The target was a protein adenylyltransferase.

Target sequence: MMKFNEIKQMLAEHKQELKDKFRVKEIGVFGSYIRGKETEKSDVDMLVEFYGPPGWEFIDLEDYLSNLIGVKVDLVMKTALKPRIGKHILREVQYI

Starting minibinder sequence: SKKELRKLRKKERIIRRYLKRAEEDDDDDDDDDEARRRRRRPYNFLMRLYIELQPMIAIALANQ

Predicted structure:
Amino acid sequence: MMKFNEIKQMLAEHKQELKDKFRVKEIGVFGSYIRGKETEKSDVDMLVEFYGPPGWEFIDLEDYLSNLIGVKVDLVMKTALKPRIGKHILREVQYI
Amino acid sequence: SKKELRKLRKKERIIRRYLKRAEEDDDDDDDDDEARRRRRRPYNFLMRLYIELQPMIAIALANQ
Repeated sequence: MMKFNEIKQMLAEHKQELKDKFRVKEIGVFGSYIRGKETEKSDVDMLVEFYGPPGWEFIDLEDYLSNLIGVKVDLVMKTALKPRIGKHILREVQYI
Repeated sequence: SKKELRKLRKKERIIRRYLKRAEEDDDDDDDDDEARRRRRRPYNFLMRLYIELQPMIAIALANQ
């Protein structure tokens, strides 16, 4: 099972491809993997912002990241965060 | 081809997962009509993609 530091390194190594192929402006990890409370069944929660409104990039990005990491990736768009719950995510997220 | 159909079905499963999550998200604390519309706007594209996907799947099935 991959740990947060390994996920972070993997994402950093592919950062240019994320920008070029999927138009990712910003991406970070939050949730159980940041807090060290992940289990073998835990998804990797990622907060993402695109350079413009997404389309197929959103779907293709999740699939790409899940295959890259080897664990199911859950994407949350930064622009869709709810005000109260979003504050908690924004405090803990670690951007790549 | 079978490979193309498998790719399209995978995309469909991903879309359905996010649509289901959006439906389960029930937070009325700060809802007014304008705030509700603004929050839904980022996810409106998911239904459009789902609809666009169906004829693509049908074509892939016909070519199988």

Nothing was measured in a laboratory: every structure was predicted, and each effect was judged from a computed assessment of the interface.

Round 1 applied K11L/Y18H/R21E/F45M to the starting design, which served as the first reference. Binder Lys11 lay against target Trp56 and Ile59 and paired with Asp60, while binder Arg21 paired with target Asp74. Binder Tyr18 touched target Phe58 and hydrogen-bonded to Glu62 and the Leu75 backbone, and binder Phe45 covered target Pro54, Gly55, Phe58 and Met77. Predicted binding was greatly reduced, and the variant could not be placed reliably. Removing the positive partners of the target's aspartates may have contributed, but no substitution could be singled out.

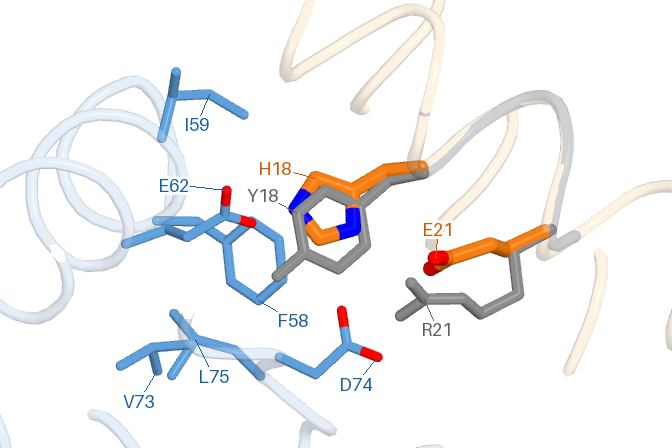
Y18H and R21E laid onto the reference pose near target Phe58, Glu62, Asp74 and Leu75, with old side chains gray, new ones orange and target residues blue. In every panel, a dashed line is a polar contact in that particular model; the discussion ignores those that don't recur across predictions.

Round 2 tested L46F in the binder's second helix, where Leu46 only grazed target Phe58 and Ile59. Predicted binding was essentially unchanged, and the reference was kept. The phenylalanine settled against both residues, but binder Tyr43 lost contact with target Met77 and Ala80, so losses elsewhere may have offset the local gain.

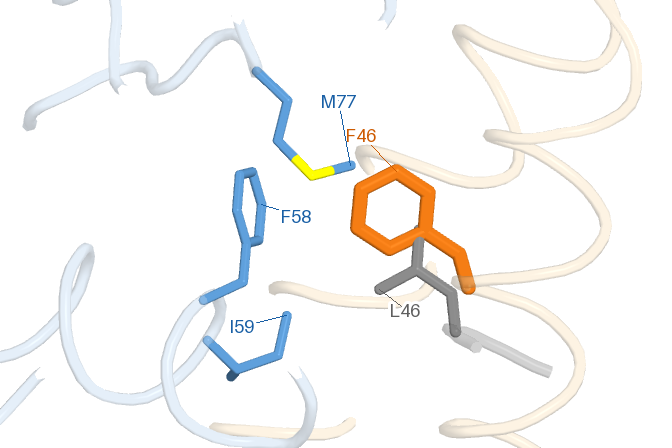
L46F beside target Phe58, Ile59 and Met77.

Round 3 combined Y18G/D27G/F45Y/L49I. Binder Tyr18 and Phe45 both touched target Phe58 and nearby residues, binder Leu49 rested on target Gly55 and Trp56, and Asp27 in the binder's loop had no lasting partner. The variant ranked far lower and was discarded. No dependable pose emerged. Glycine removes the whole tyrosine side chain and tends to destabilize helices, making it a plausible cause, although the other substitutions may also have mattered.

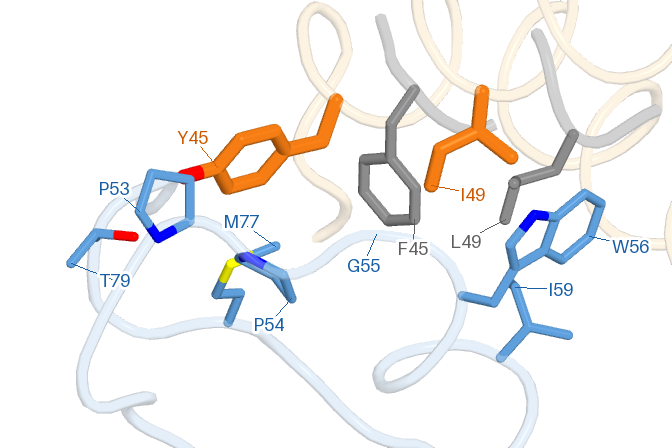
F45Y and L49I near target Pro54, Gly55, Trp56, Ile59 and Met77.

In round 4, I14V/F45Y/L46M/L53K altered the binder's nonpolar face. Its Ile14 touched target Ile59, its Phe45 and, marginally, Leu46 met the patch around target Phe58, and its Leu53 leaned on target Trp56. The modelled interface deteriorated severely, so the reference stood. The binder's position was too uncertain for contacts to be read. A charge beside the tryptophan or a hydroxyl on the nonpolar patch could have been costly, but neither was tested alone.

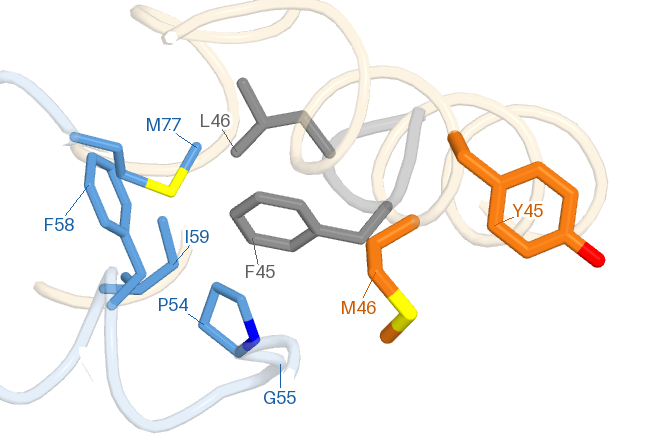
F45Y and L46M laid onto the reference pose near target Pro54, Phe58, Ile59 and Met77.

Round 5 introduced K10Y/R17W/D30F/P42L. Binder Lys10 formed a salt bridge with target Asp63, and binder Arg17 formed one with target Glu62 while lying against Lys72. Binder Pro42 touched target Ala80, and binder Asp30 made no steady contact. This variant ranked much lower and was dropped. The new Tyr10 hydrogen-bonded to target Asp63, Trp17 lay against target Lys72 and Asp74, and Leu42 still reached target Ala80. The aromatic contacts may have been poor replacements for charge pairing on this acidic surface.

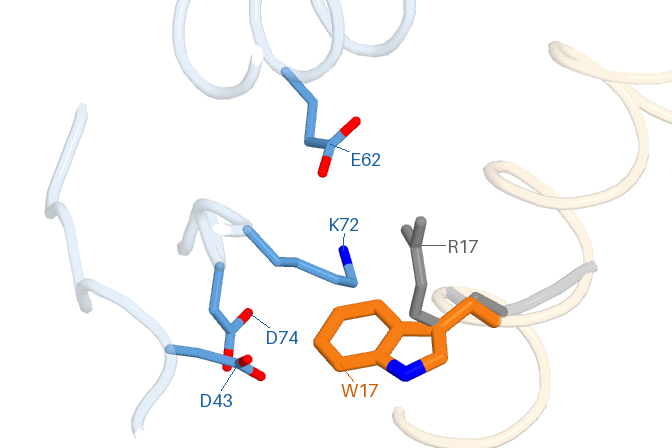
R17W among target Asp43, Glu62, Lys72 and Asp74.

Round 6 tried Y18H/D29P/D30E/F45M. Binder Tyr18 contacted target Phe58, Glu62 and Leu75, and binder Phe45 covered target Pro54, Gly55, Phe58 and Met77, whereas neither loop aspartate had a steady partner. Predicted binding was improved, and the variant became the reference. His18 kept the contact with target Phe58 and the hydrogen bond to Glu62, Met45 covered the same patch as the phenylalanine, and Glu30 gained a salt bridge with target Arg84. The longer acid, perhaps in a loop stiffened by Pro29, may have extended the interface, although the credit could not be divided. Y18H and F45M had both appeared in round 1, showing that a poor combination can contain usable parts.

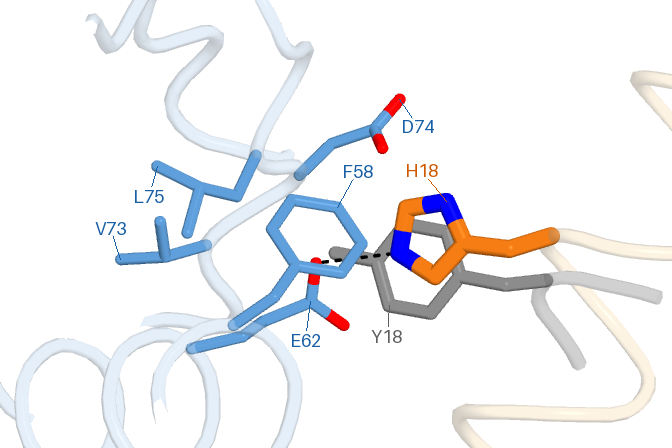
Y18H beside target Phe58, Glu62 and Leu75.

Round 7 made R17I/D28N/D31P/L46Q in this new reference. Binder Arg17 paired with target Glu62 and Asp74, and binder Asp28 with target Lys82. Binder Asp31 brushed target Lys82 and Pro83, while binder Leu46 now rested on target Phe58. Predicted binding was sharply reduced, and the substitutions were abandoned. With no trustworthy pose, the cause remained open, but removing salt bridges while placing an amide beside a nonpolar ring could have disturbed several regions at once.

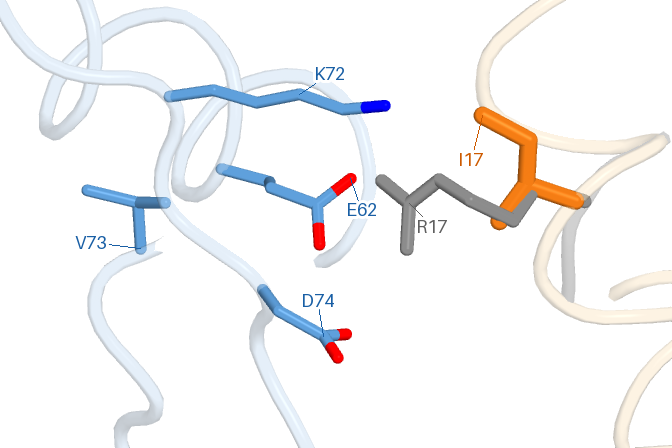
R17I near target Glu62, Lys72 and Asp74.

Round 8 examined R21K in the first helix, where the arginine paired with target Asp74. The variant ranked about level with the reference, which was retained. Lysine formed the same salt bridge, suggesting that either positive side chain could fill this place.

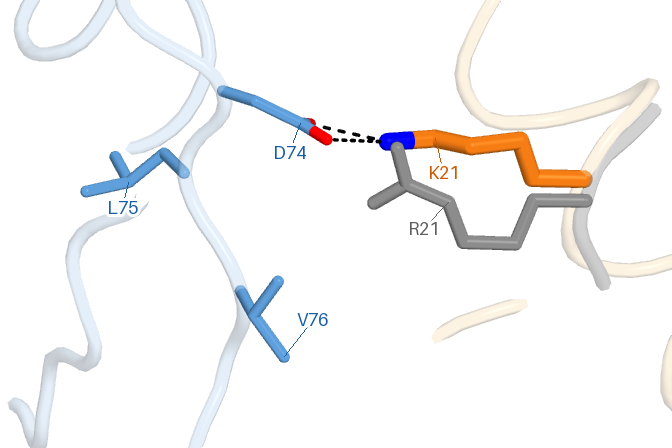
R21K beside target Asp74, Leu75 and Val76.

In round 9, M45A shortened the binder side chain that spanned target Pro54, Gly55, Phe58 and Met77. The modelled interface deteriorated, and methionine was kept. Alanine made no lasting contact, and binder Pro42 also lost touch with target Met77. This single substitution suggested that position 45 needed enough nonpolar bulk to reach the patch.

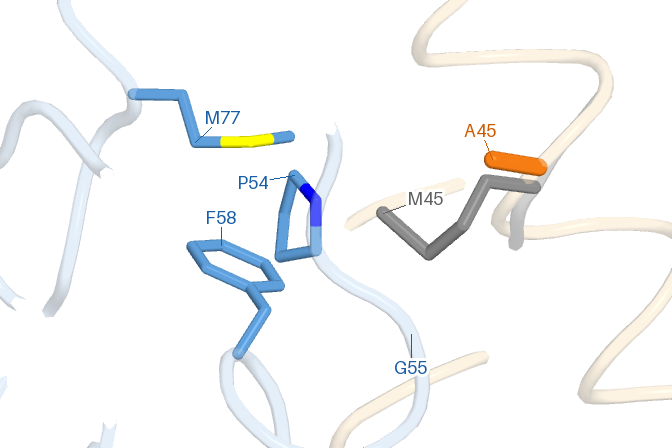
M45A facing target Pro54, Gly55, Phe58 and Met77.

Round 10 brought together K10N/H18N/L46M/L49W. Binder Lys10 paired with target Asp63, and binder His18 hydrogen-bonded to target Glu62 and, like binder Leu46, touched target Phe58. Binder Leu49 sat against target Gly55, Trp56 and Ile59. The variant ranked far lower and was not carried forward. Trp49 spread onto target Pro54 and Phe58 as well, but Asn10 traded the salt bridge for a hydrogen bond, Asn18 lost the bond to target Glu62, and Met46 scarcely reached the target. The broader tryptophan contact may have failed to repay these losses, or may itself have disturbed the fit.

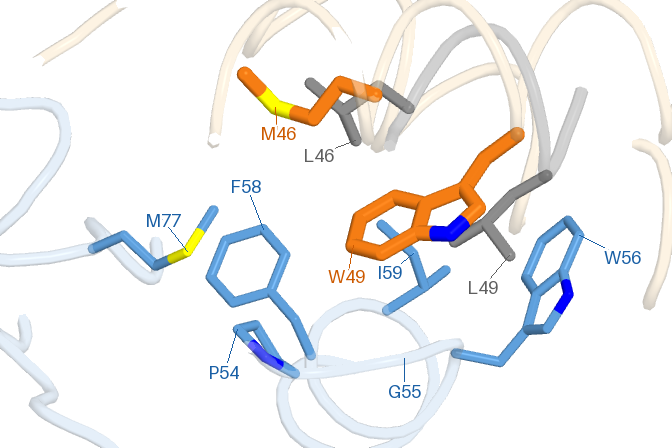
L49W and L46M near target Gly55, Trp56, Phe58, Ile59 and Met77.

Round 11 tested L49Y alone, replacing the leucine that met target Gly55, Trp56 and Ile59. A large reduction in predicted binding followed, so leucine stayed. Tyrosine retained target Gly55 and Trp56 but missed Ile59. Binder Met45 also lost target Met77, and binder Glu52 lost its hydrogen bond to target Trp56. The long, flat ring probably fitted this site less well than leucine and unsettled its neighbours.

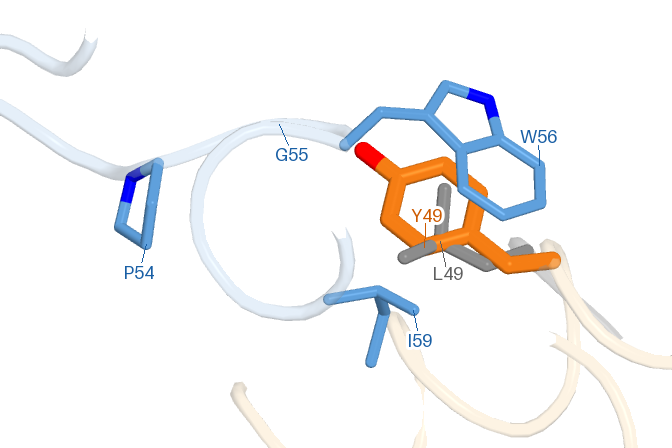
L49Y beside target Pro54, Gly55, Trp56 and Ile59.

Round 12 tested P42F in the second helix, where the proline touched target Met77 and Ala80. The modelled interface improved, and this variant became the reference. Phenylalanine kept those contacts and reached target Phe58, while binder Arg38 gained a hydrogen bond to the backbone of target Thr79. Binder Met45 and Leu46 gave up contacts with target Met77 and Phe58, respectively. The ring may have filled the nonpolar patch better, and removing a proline may also have steadied the helix.

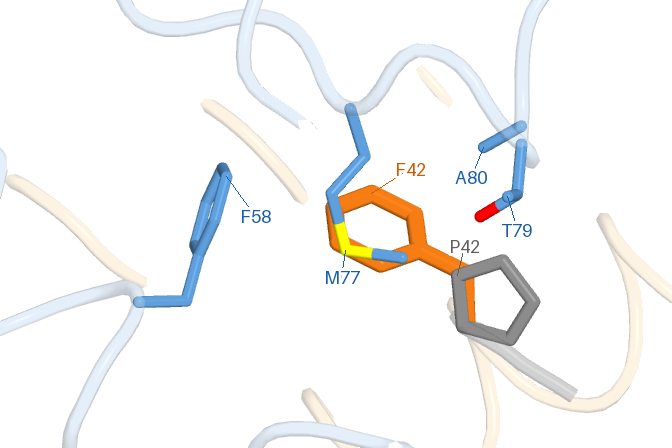
P42F among target Phe58, Met77, Thr79 and Ala80.

Round 13 placed K7R/I14M/R16V/R21E in the first helix. Binder Ile14 lay against target Ile59, Glu62 and Asp63, binder Arg21 paired with target Asp74, and binder Lys7 and Arg16 had no regular partners. Predicted binding was about unchanged, leaving the reference in place. Met14 preserved the isoleucine's contacts, while Glu21 put a negative charge near target Asp74. The salt bridge from position 21 therefore seemed dispensable here, unless another substitution masked its loss.

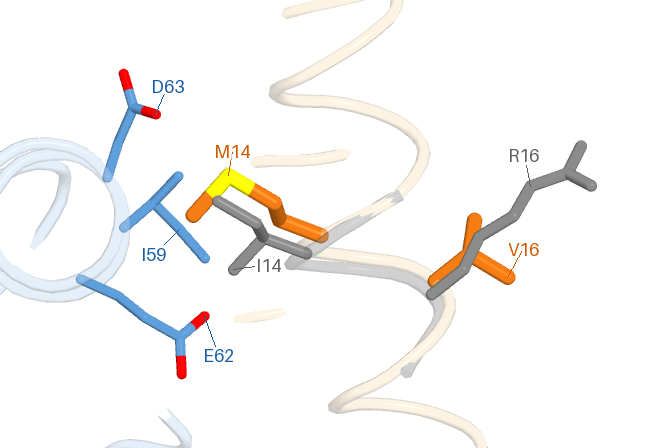
I14M and R16V with target Ile59, Glu62 and Asp63.

Round 14 isolated I14M, at the position facing target Ile59, Glu62 and Asp63. The ranking hardly moved, and isoleucine was retained. Methionine touched the same residues, although binder Lys10 lost its hydrogen bond to target Asn67. The site appeared to accept a flexible nonpolar chain as readily as a branched one, which also made I14M unlikely to have hidden a penalty in round 13.

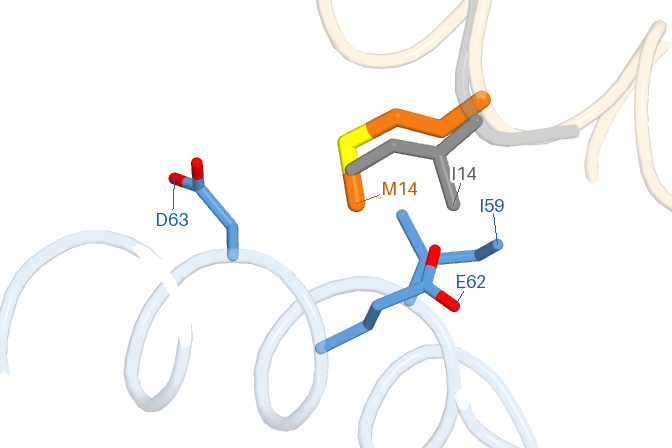
I14M facing target Ile59, Glu62 and Asp63.

In round 15, E52A removed the binder carboxylate that hydrogen-bonded to target Trp56. The modelled interface held about steady, and the reference was kept. Alanine only skimmed the tryptophan. The hydrogen bond probably contributed little, as is common where water can satisfy the same groups.

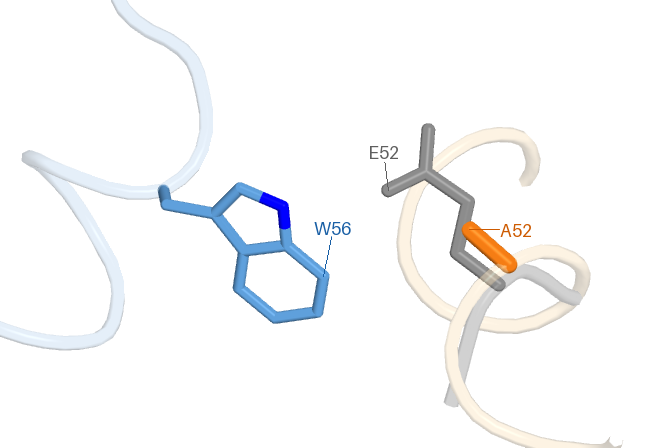
E52A beside target Trp56.

Round 16 turned to the binder's loop with E30W, where the glutamate now lay against target Arg84 without a salt bridge. Predicted binding was effectively unchanged, and the substitution was not adopted. Tryptophan rested on the same arginine, suggesting that this reference did not depend on a negative charge at position 30.

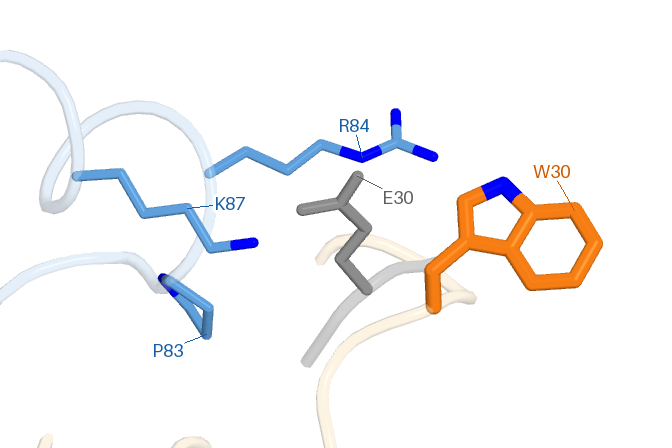
E30W near target Pro83, Arg84 and Lys87.

In round 17, I14V trimmed the side chain touching target Ile59, Glu62 and Asp63. The variant ranked alongside the reference and did not replace it. Valine reached only target Ile59. Isoleucine, methionine and valine all shared that nonpolar contact, so it may have been sufficient at this position.

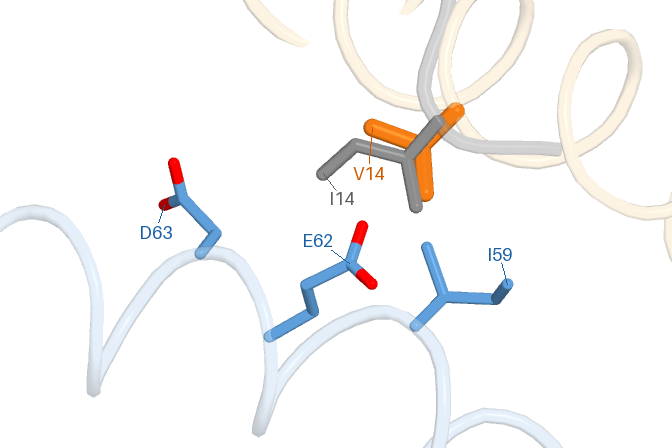
I14V facing target Ile59, Glu62 and Asp63.

Round 18 combined K3R/I14M/A22L/F42L. Binder Lys3 and Ala22 made no steady contact, binder Ile14 met target Ile59, Glu62 and Asp63, and binder Phe42 covered target Phe58, Met77 and Ala80. Predicted binding was about the same, and the reference remained. Met14 kept the isoleucine's partners. Leu42 touched only target Met77, but binder Leu46 regained target Phe58, which may have compensated. An aromatic ring at position 42 thus seemed unnecessary in this combination.

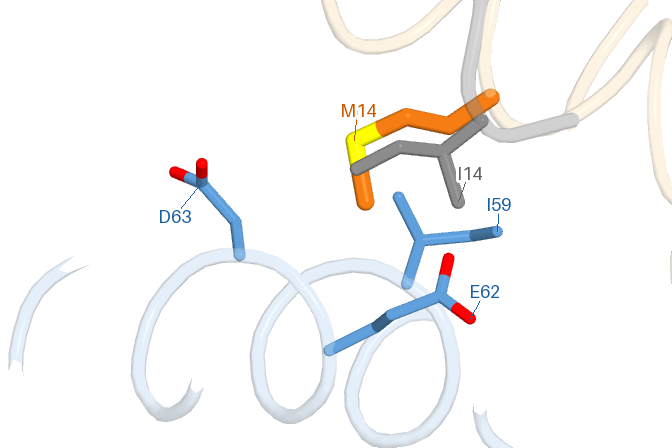
I14M with target Ile59, Glu62 and Asp63.

The best design overall was the reference established in round 12. It carried Y18H/D29P/D30E/P42F/F45M and ranked far higher than the starting design, with a confidently predicted interface.

Final sequence: SKKELRKLRKKERIIRRHLKRAEEDDDDPEDDDEARRRRRRFYNMLMRLYIELQPMIAIALANQ

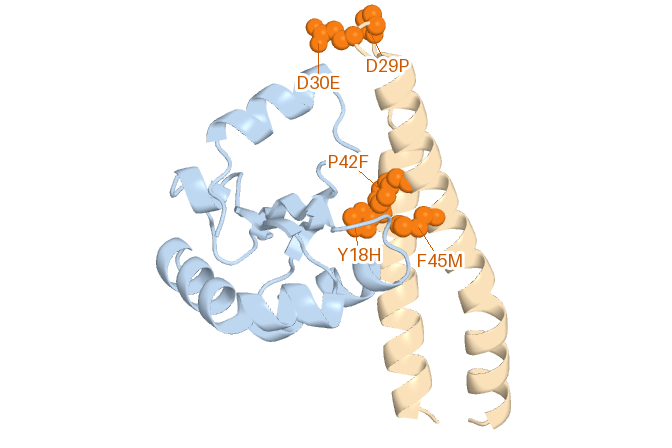
The whole final complex, with the target pale blue, the binder pale orange and the side chains that differ from the start as orange spheres.

The predictions favored a binder that covered target Trp56, Phe58, Ile59 and Met77 with suitably sized nonpolar side chains. On the binder, this meant leucine at 49, methionine rather than alanine at 45, and phenylalanine rather than proline at 42, where leucine was tolerated in one combination. Position 14 accepted isoleucine, methionine or valine, and histidine at 18 could both touch target Phe58 and hydrogen-bond to Glu62. The higher-ranked designs also kept binder Lys10, Lys11 and Arg17 opposite target Asp63, Asp60 and Glu62, although these charges were only ever removed alongside other substitutions. Binder positions 21, 30 and 52 were more permissive. The predictions argued most directly against alanine at 45 and tyrosine at 49, and more tentatively against tryptophan at 49 or the loss of positive charge at 10, 11 and 17.